The target is a toxin from Alphaproteobacteria, possibly one domain of it.

Target sequence: MAEYRLSERTRADLIDIYDFTESRFGKYQAEAYYAGLIRSFGLLADFPLIGQQVDELAAGYRRFRFQSHLIFYTVQPDHVEIRAILHGAQDIRPQLFD

Starting nanobody binder, numbered sequentially along the chain: QVQLVESGGRLVQTGGSLRLSCAASGDTSSIGYMGWFRQAPGKEREFVAAIDWFDDSTYYADSVAGRFTISRDNAKNTVALQMNSLKPEDTAIYYCAALTFDRSGRRAPYWGQGTQVTVSS

Modelled complex:
């Protein structure tokens, strides 16, 4: 079974996404959305090439869409590292990945 | 445990169409994703298309977007890949893949045996 690891930034992003979703749509929707993000991390761990390469934003990064959010990750020799989760409507620039 | 069986691979002409099918059997209630990868001679296996079993979202590699369509039959645990406007570079063994999630959250990937698609000039 392949592994994924969450960066400190991603852990913060998850909290923000959960809090936003709960405040707008309630607890059930927040839990379902969070579960969907967790499932996506598993998908990326077992199928790391499924995400689109986005080297123009940051070298070695890949991007995978889950509903309204984009999951950014890098492929490591023995795991994928989930680097950030950003809302798809925001202006995503290379400086976000410094 | 999930077993995946592909069918439909054959020889077709450039510009032609082909439909691949993959049937899942066994513990299919745990399937979370199904999709297709391919491997051409001398190349690494590459992603082609996938469908999320939870929300039916579809994903495509850039090289096939607009030409290939993935679909599912929820009642039969079957995924299909409609391949249109085929090119010689689509020649490959096409592998069905599934990712399962059990009730404890454990993941397991499964692969079919592969089906050969050959696109002639």
């Amino acid at each position: 079974m392949a592994e994924y690891r969450l960066s400190e930034r991603t852990r913060a992003d998850l909290i923000d996404i959960y809090d936003f979703t709960e405040s707008r749509f309630g607890k059930y929707q927040a839990e379902a959305y969070y579960a969907g993000l967790i499932r996506s991390f598993g998908l990326l761990a077992d199928f790391p090439l499924i995400g689109q390469q986005v080297d123009e934003l940051a070298a070695g990064y890949r991007r995978f869409r889950f509903q309204s959010h984009l999951i950014f990750y890098t492929v490591q020799p023995d795991h994928v590292e989930i680097r950030a989760i950003l809302h798809g409507a925001q202006d995503i620039r290379p400086q976000l990945f410094d | 445990q999930v077993q995946l069986v592909e069918s439909g691979g054959r020889l077709v002409q450039t510009g032609g169409s082909l439909r691949l099918s993959c049937a899942a059997s066994g513990d299919t209630s745990s399937i979370g994703y199904m999709g297709w990868f391919r491997q051409a001679p001398g190349k690494e296996r590459e992603f082609v298309a996938a469908i999320d079993w939870f929300d039916d979202s579809t994903y495509y590699a850039d090289s096939v977007a607009g030409r290939f369509t993935i679909s599912r039959d929820n009642a039969k645990n079957t995924v299909a890949l409609q391949m249109n406007s085929l090119k010689p570079e689509d020649t490959a063994i096409y592998y069905c893949a599934a990712l399962t999630f059990d009730r404890s959250g454990r993941r397991a990937p499964y692969w079919g045996q592969g089906t050969q698609v050959t696109v002639s000039s």

The structures and binding effects described here are computed predictions, plausible guesses rather than measurements.

## Candidate 1: F101E

Problem: The binder's F101, in the CDR3 loop, rests against target R39. In what direction, if any, would F101E move predicted binding?

Solution: Downward, and the complex cannot be placed reliably. Glutamate could pair with arginine, but a ring lying against it apparently serves better. The starting sequence remains the working design.

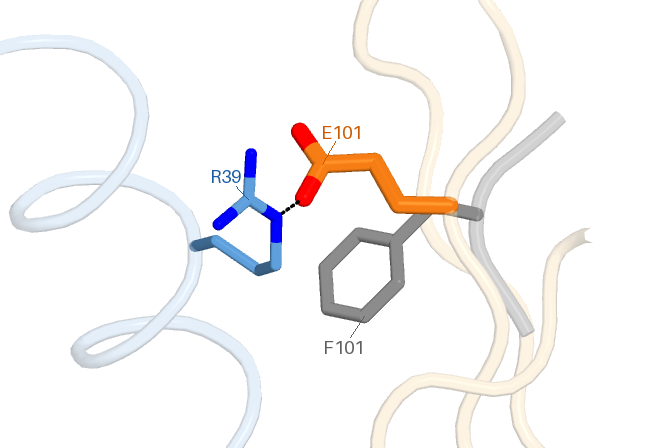
F101E beside target R39, with the old side chain gray, the new one orange and target residues blue. Here and below, any dashes link polar atoms that lie close in one sampled model; some don't hold up in repeat predictions, and the text doesn't count them.

## Candidate 2: D56G

Problem: The binder's D56, in CDR2, has no lasting target contact. True or false: D56G changes predicted binding very little.

Solution: False; modelled binding deteriorates sharply, leaving the pose uncertain. Contacts do not explain this, though glycine may loosen the loop. D56 stays.

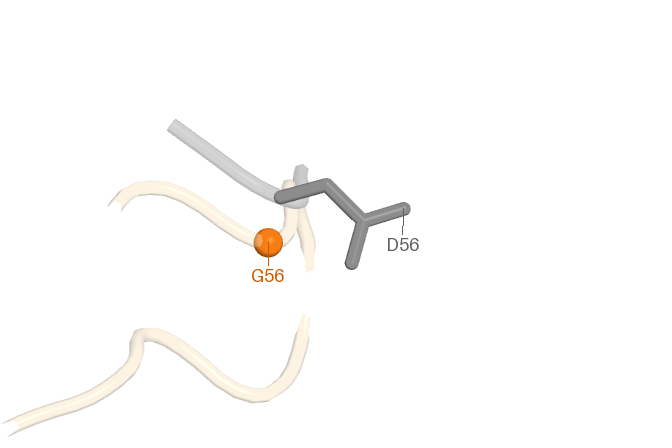
D56G, with no target residue near enough to draw.

## Candidate 3: F101G

Problem: F101G removes the binder ring that meets target R39. May I ask whether that is bad news for predicted binding?

Solution: Yes, the prediction worsens, and no dependable pose emerges. Since both glycine and glutamate fall short, the missing ring is the likely cause. F101 is retained.

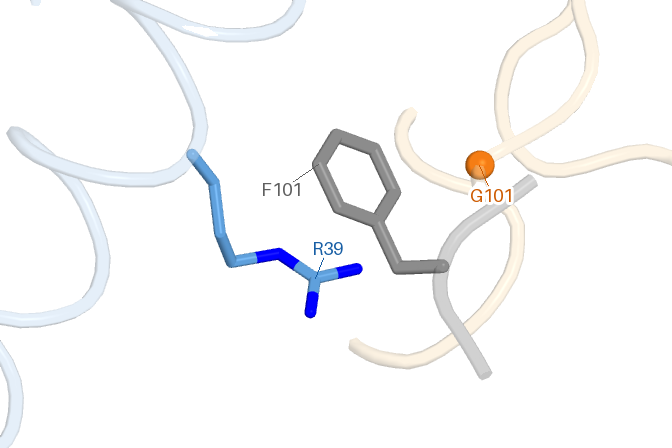
F101G next to target R39.

## Candidate 4: R107Y

Problem: The binder's R107, in CDR3, hydrogen-bonds to the backbone of target A2 and G42, leans on G42 and forms a salt bridge with target D46. Should R107Y be considered a predicted gain-of-binding mutation?

Solution: No, it loses much predicted binding and is discarded. Its placement is unresolved, probably because tyrosine lacks arginine's charge and fan of hydrogen-bond donors.

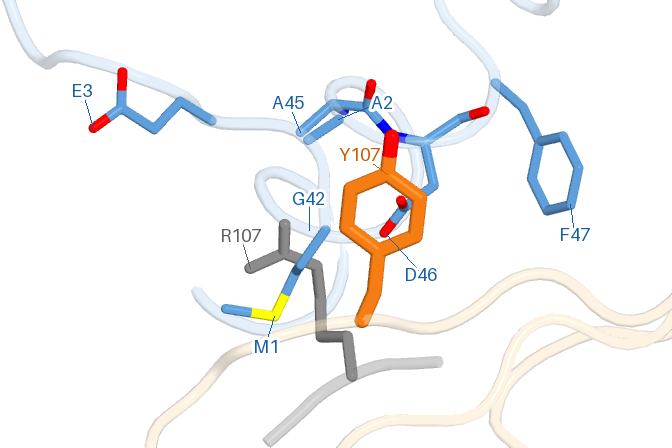
R107Y laid onto the earlier design's pose, near target A2, G42 and D46.

## Candidate 5: A108S

Problem: The binder's A108, in CDR3, makes no consistent target contact. Which way, if any, would A108S shift predicted binding?

Solution: Upward, so A108S joins the working design. Serine makes no consistent contact either, so the benefit may be indirect. Its hydroxyl might steady the loop between the binder's R107 and P109, which both touch the target.

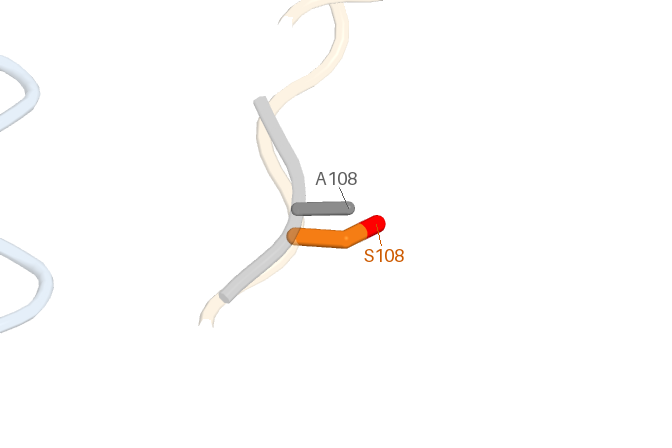
A108S, with no target residue within drawing range.

## Candidate 6: D56G

Problem: With S108 in place, the binder's D56 still has no regular partner on the target. True or false: D56G now leaves predicted binding about the same.

Solution: False; computed binding falls, and the mutation is dropped. Glycine finds no partner either, so an effect on loop shape remains only a guess.

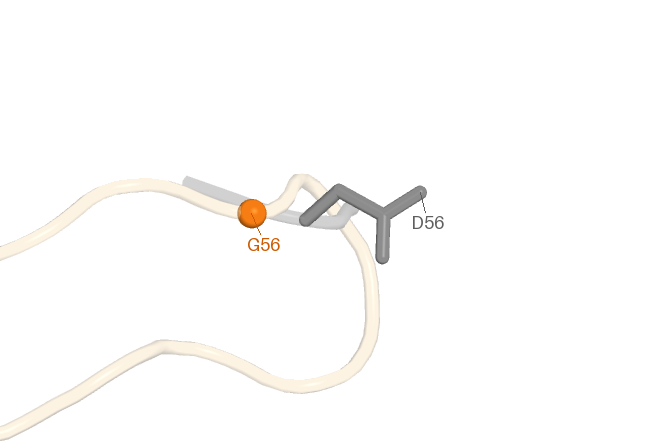
D56G, too far from the target for its residues to appear.

## Candidate 7: F54Q

Problem: The binder's F54, in CDR2, lies against target R39. If you don't mind my asking, is F54Q bad news for predicted binding?

Solution: Yes, very bad news, and the modelled arrangement becomes doubtful. Flexible, polar glutamine probably cannot replace the flat face that an aromatic ring offers arginine. F54 stays.

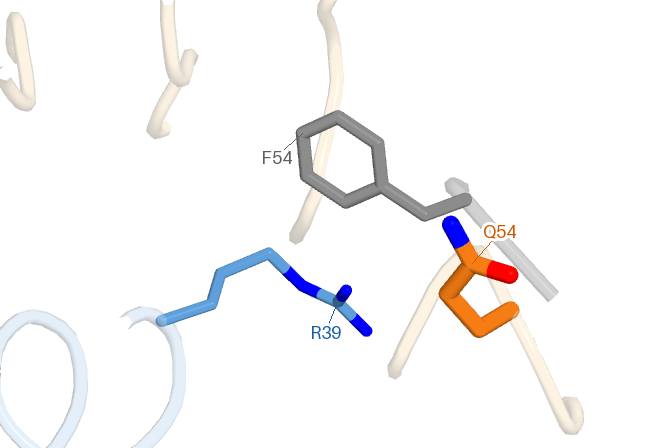
F54Q alongside target R39.

## Candidate 8: R106I

Problem: The binder's R106, in CDR3, only grazes target M1. Does R106I count as a predicted gain in binding?

Solution: No, it brings a large predicted loss with no clear pose, and is set aside. So faint a contact does not account for so large an effect.

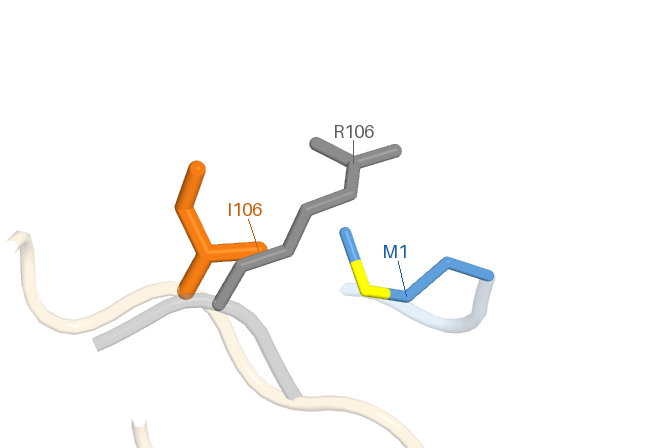
R106I near target M1.

## Candidate 9: Y33L

Problem: The binder's Y33, in CDR1, presses against target R39 and L43. In what direction, if any, would Y33L take predicted binding?

Solution: Steeply downward, with no trustworthy placement. Leucine is hydrophobic, but presumably lacks the reach and broad ring needed to cover both neighbours. Y33 is kept.

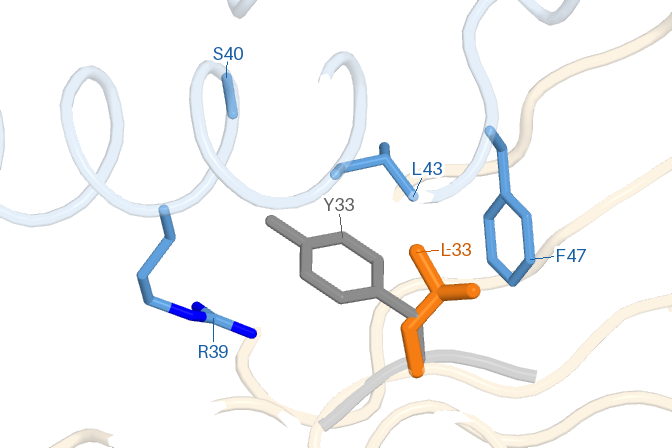
Y33L among target R39, S40, L43 and F47.

## Candidate 10: R106Y

Problem: R106Y puts a ring where the binder's arginine brushes target M1. True or false: predicted binding hardly changes.

Solution: False; it deteriorates greatly in the prediction, and the complex is poorly defined. Bulk alone seems unable to substitute for this arginine, which remains.

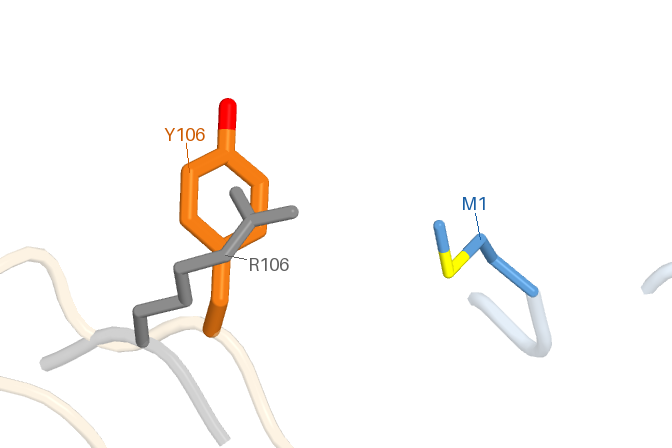
R106Y beside target M1.

## Candidate 11: R106V

Problem: R106V trades the binder's long arginine, at the fringe of target M1, for a short branched residue. Might I ask whether predicted binding suffers?

Solution: Yes, severely, and no convincing pose is found, so R106 stays. Isoleucine, tyrosine and valine all remove a positive charge, which may matter in a way the contacts do not reveal.

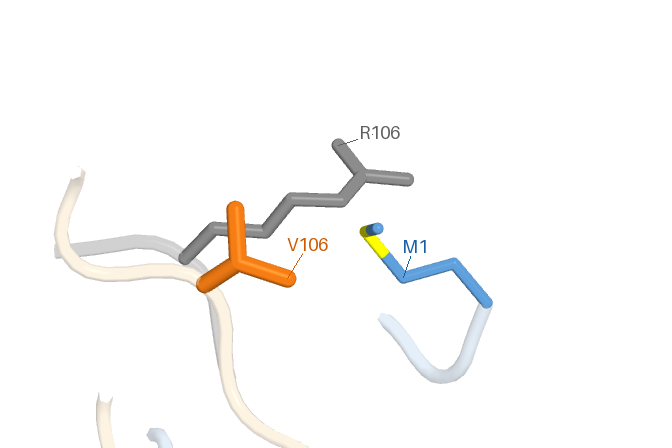
R106V with target M1.

## Candidate 12: F54L

Problem: F54L replaces the binder ring resting on target R39 with another hydrophobic group. Should we expect a gain in binding?

Solution: No, predicted binding drops heavily, the pose is unsettled, and the mutation is rejected. Greasiness appears insufficient, consistent with an attraction between arginine's positive charge and an aromatic face.

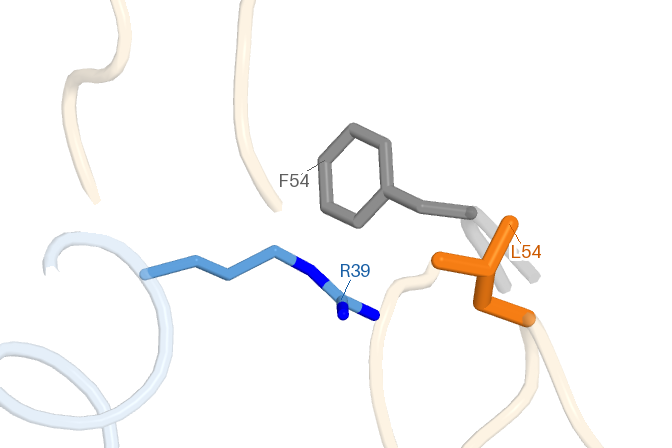
F54L next to target R39.

## Candidate 13: R107N

Problem: The binder's R107 touches target M1 and G42, hydrogen-bonds to the target backbone at A2 and G42, and pairs with target D46. Where, if anywhere, would R107N move predicted binding?

Solution: Far downward, without a reliable pose. Asparagine can donate hydrogen bonds, but it is uncharged and probably too short to span these partners. R107 is retained.

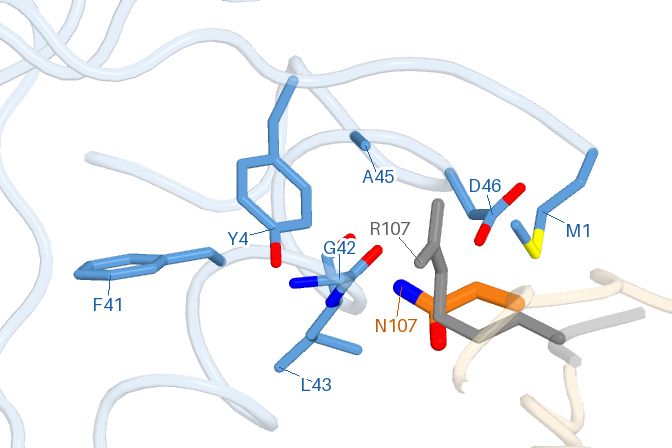
R107N overlaid on the earlier design's pose, near target M1, G42 and D46.

## Candidate 14: D52N

Problem: The binder's D52, in CDR2, forms a salt bridge with target R39. True or false: D52N, similar in size but neutral, changes predicted binding very little.

Solution: False; predicted binding improves greatly, and D52N joins A108S in the working design. The salt bridge disappears and N52 has no persistent target contact, so contacts alone do not explain the gain. Perhaps shielding aspartate from water costs more than the bridge repays, or target R39 is freed to settle against the binder's rings.

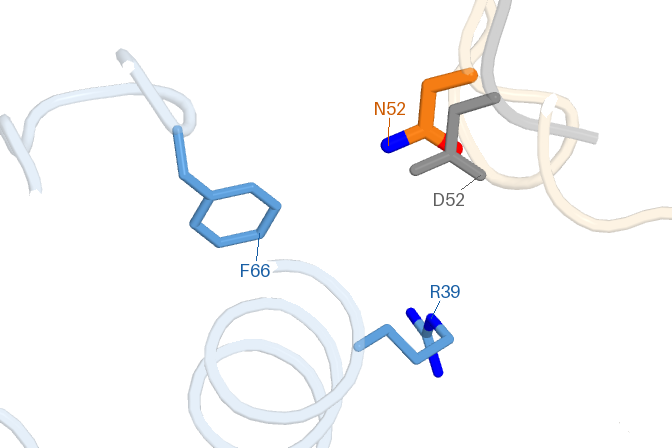
D52N with target R39 and F66.

## Candidate 15: F54G

Problem: The binder's F54 still meets target R39. May I ask if removing its side chain with F54G is bad news for predicted binding?

Solution: Yes, the predicted loss is large, so F54 stays. Glycine keeps no stable contact with the target, and probably leaves R39 less covered while making the loop more flexible.

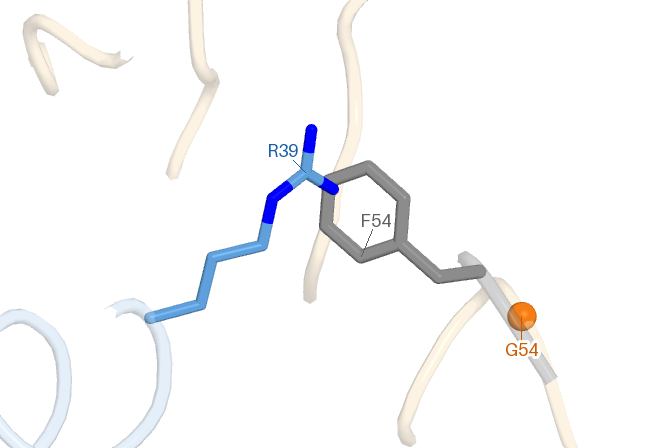
F54G near target R39.

## Candidate 16: F54N

Problem: F54N offers target R39 a small amide in place of the binder ring it touches. Is this a predicted gain-of-binding mutation?

Solution: No, modelled binding is far weaker, and the candidate is dropped. Asparagine only skims R39, and elsewhere the binder's P109 loses contact with target D46. The ring may therefore help seat the wider interface.

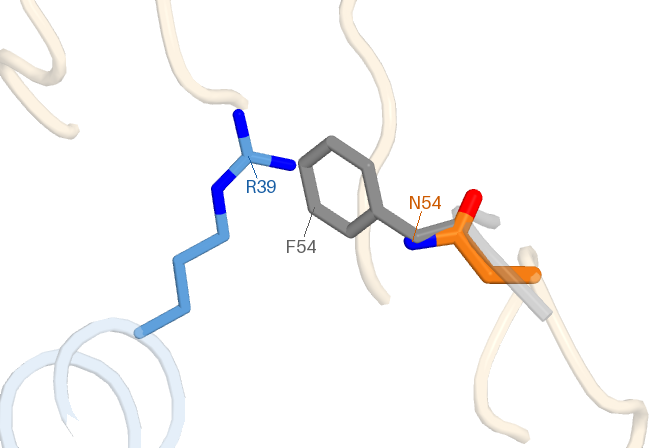
F54N beside target R39.

## Candidate 17: R107W

Problem: The binder's R107 lies along target G42 and D46, keeping its backbone hydrogen bonds and salt bridge. Which way, if any, would R107W send predicted binding?

Solution: Sharply downward, with the placement in doubt, so R107 remains. Tryptophan fares like tyrosine and asparagine, suggesting that this site needs arginine's charge and bonding geometry.

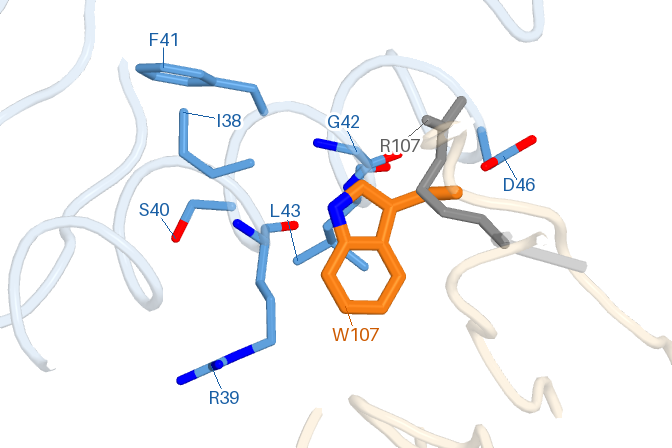
R107W superimposed on the earlier design's pose, near target R39, G42, L43 and D46.

## Candidate 18: L99V

Problem: The binder's L99, in CDR3, nestles against target L43, D46 and F47. True or false: L99V makes little difference to predicted binding.

Solution: False; computed binding deteriorates badly, and no firm pose results. Valine is shorter and branches nearer the backbone, so it likely cannot fill the same space. L99 is kept.

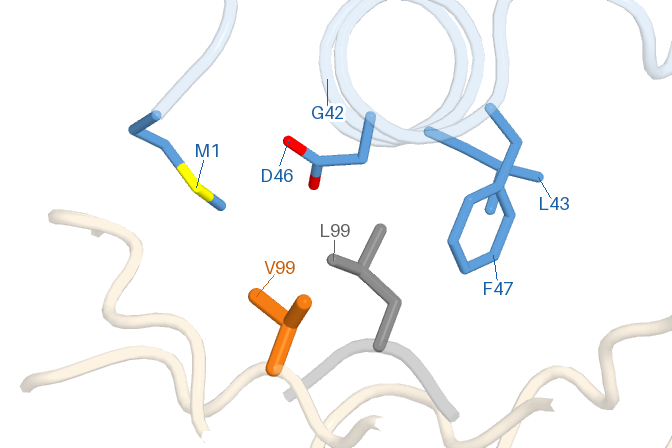
L99V among target L43, D46 and F47.

## Candidate 19: P109S

Problem: The binder's P109, in CDR3, sits against target D46 and F47. I would like to ask whether P109S is bad news for predicted binding.

Solution: Yes, the prediction worsens, and P109 stays. Serine still touches target F47 but no longer D46. Proline probably supplies both contact surface and loop stiffness.

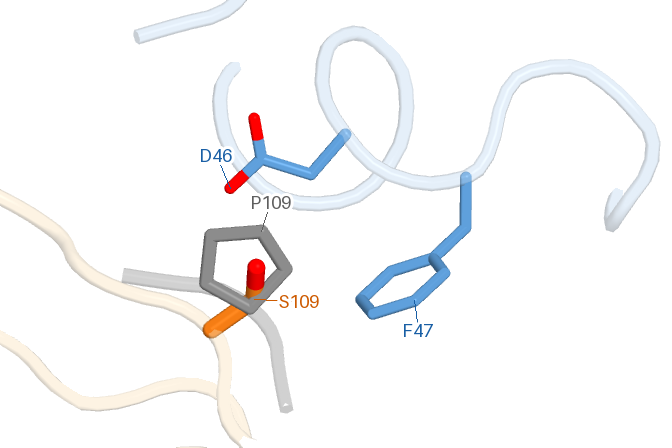
P109S beside target D46 and F47.

## What the target wants

The best design carries D52N and A108S. It is predicted to bind far better than the start, with moderate confidence in the modelled interface.

Final sequence: QVQLVESGGRLVQTGGSLRLSCAASGDTSSIGYMGWFRQAPGKEREFVAAINWFDDSTYYADSVAGRFTISRDNAKNTVALQMNSLKPEDTAIYYCAALTFDRSGRRSPYWGQGTQVTVSS

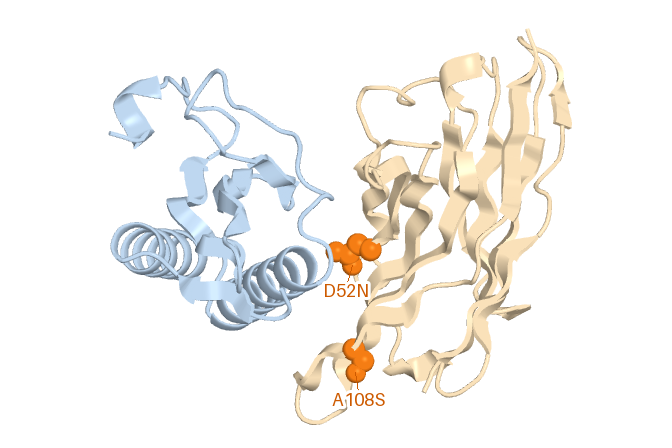
The whole final complex, with the target pale blue, the binder pale orange and the side chains changed by D52N and A108S as orange spheres.

The predictions favor arginine at binder position 107, reaching the target backbone at A2 and G42 and the charge of target D46. They also favor aromatic rings at binder positions 54 and 101 against target R39, and at 33 against target L43. At binder position 52, neutral asparagine is preferred to aspartate, even at the cost of a salt bridge.

The target's hydrophobic L43 and F47 appear to want leucine's reach at binder position 99, with proline at 109 covering target D46 and F47. The binder's F37, A97 and W111 also surround target F47. Elsewhere, the binder's own F47 meets target I50, its Y59 meets target F64, and its D62 hydrogen-bonds to target Q52, though no candidate tests these supporting positions.

The predictions argue against shrinking the tested contact residues or replacing their rings. They also discourage treating binder positions with little contact as free to change: 106 favors arginine, 56 favors aspartate over glycine, and 108 favors serine over alanine.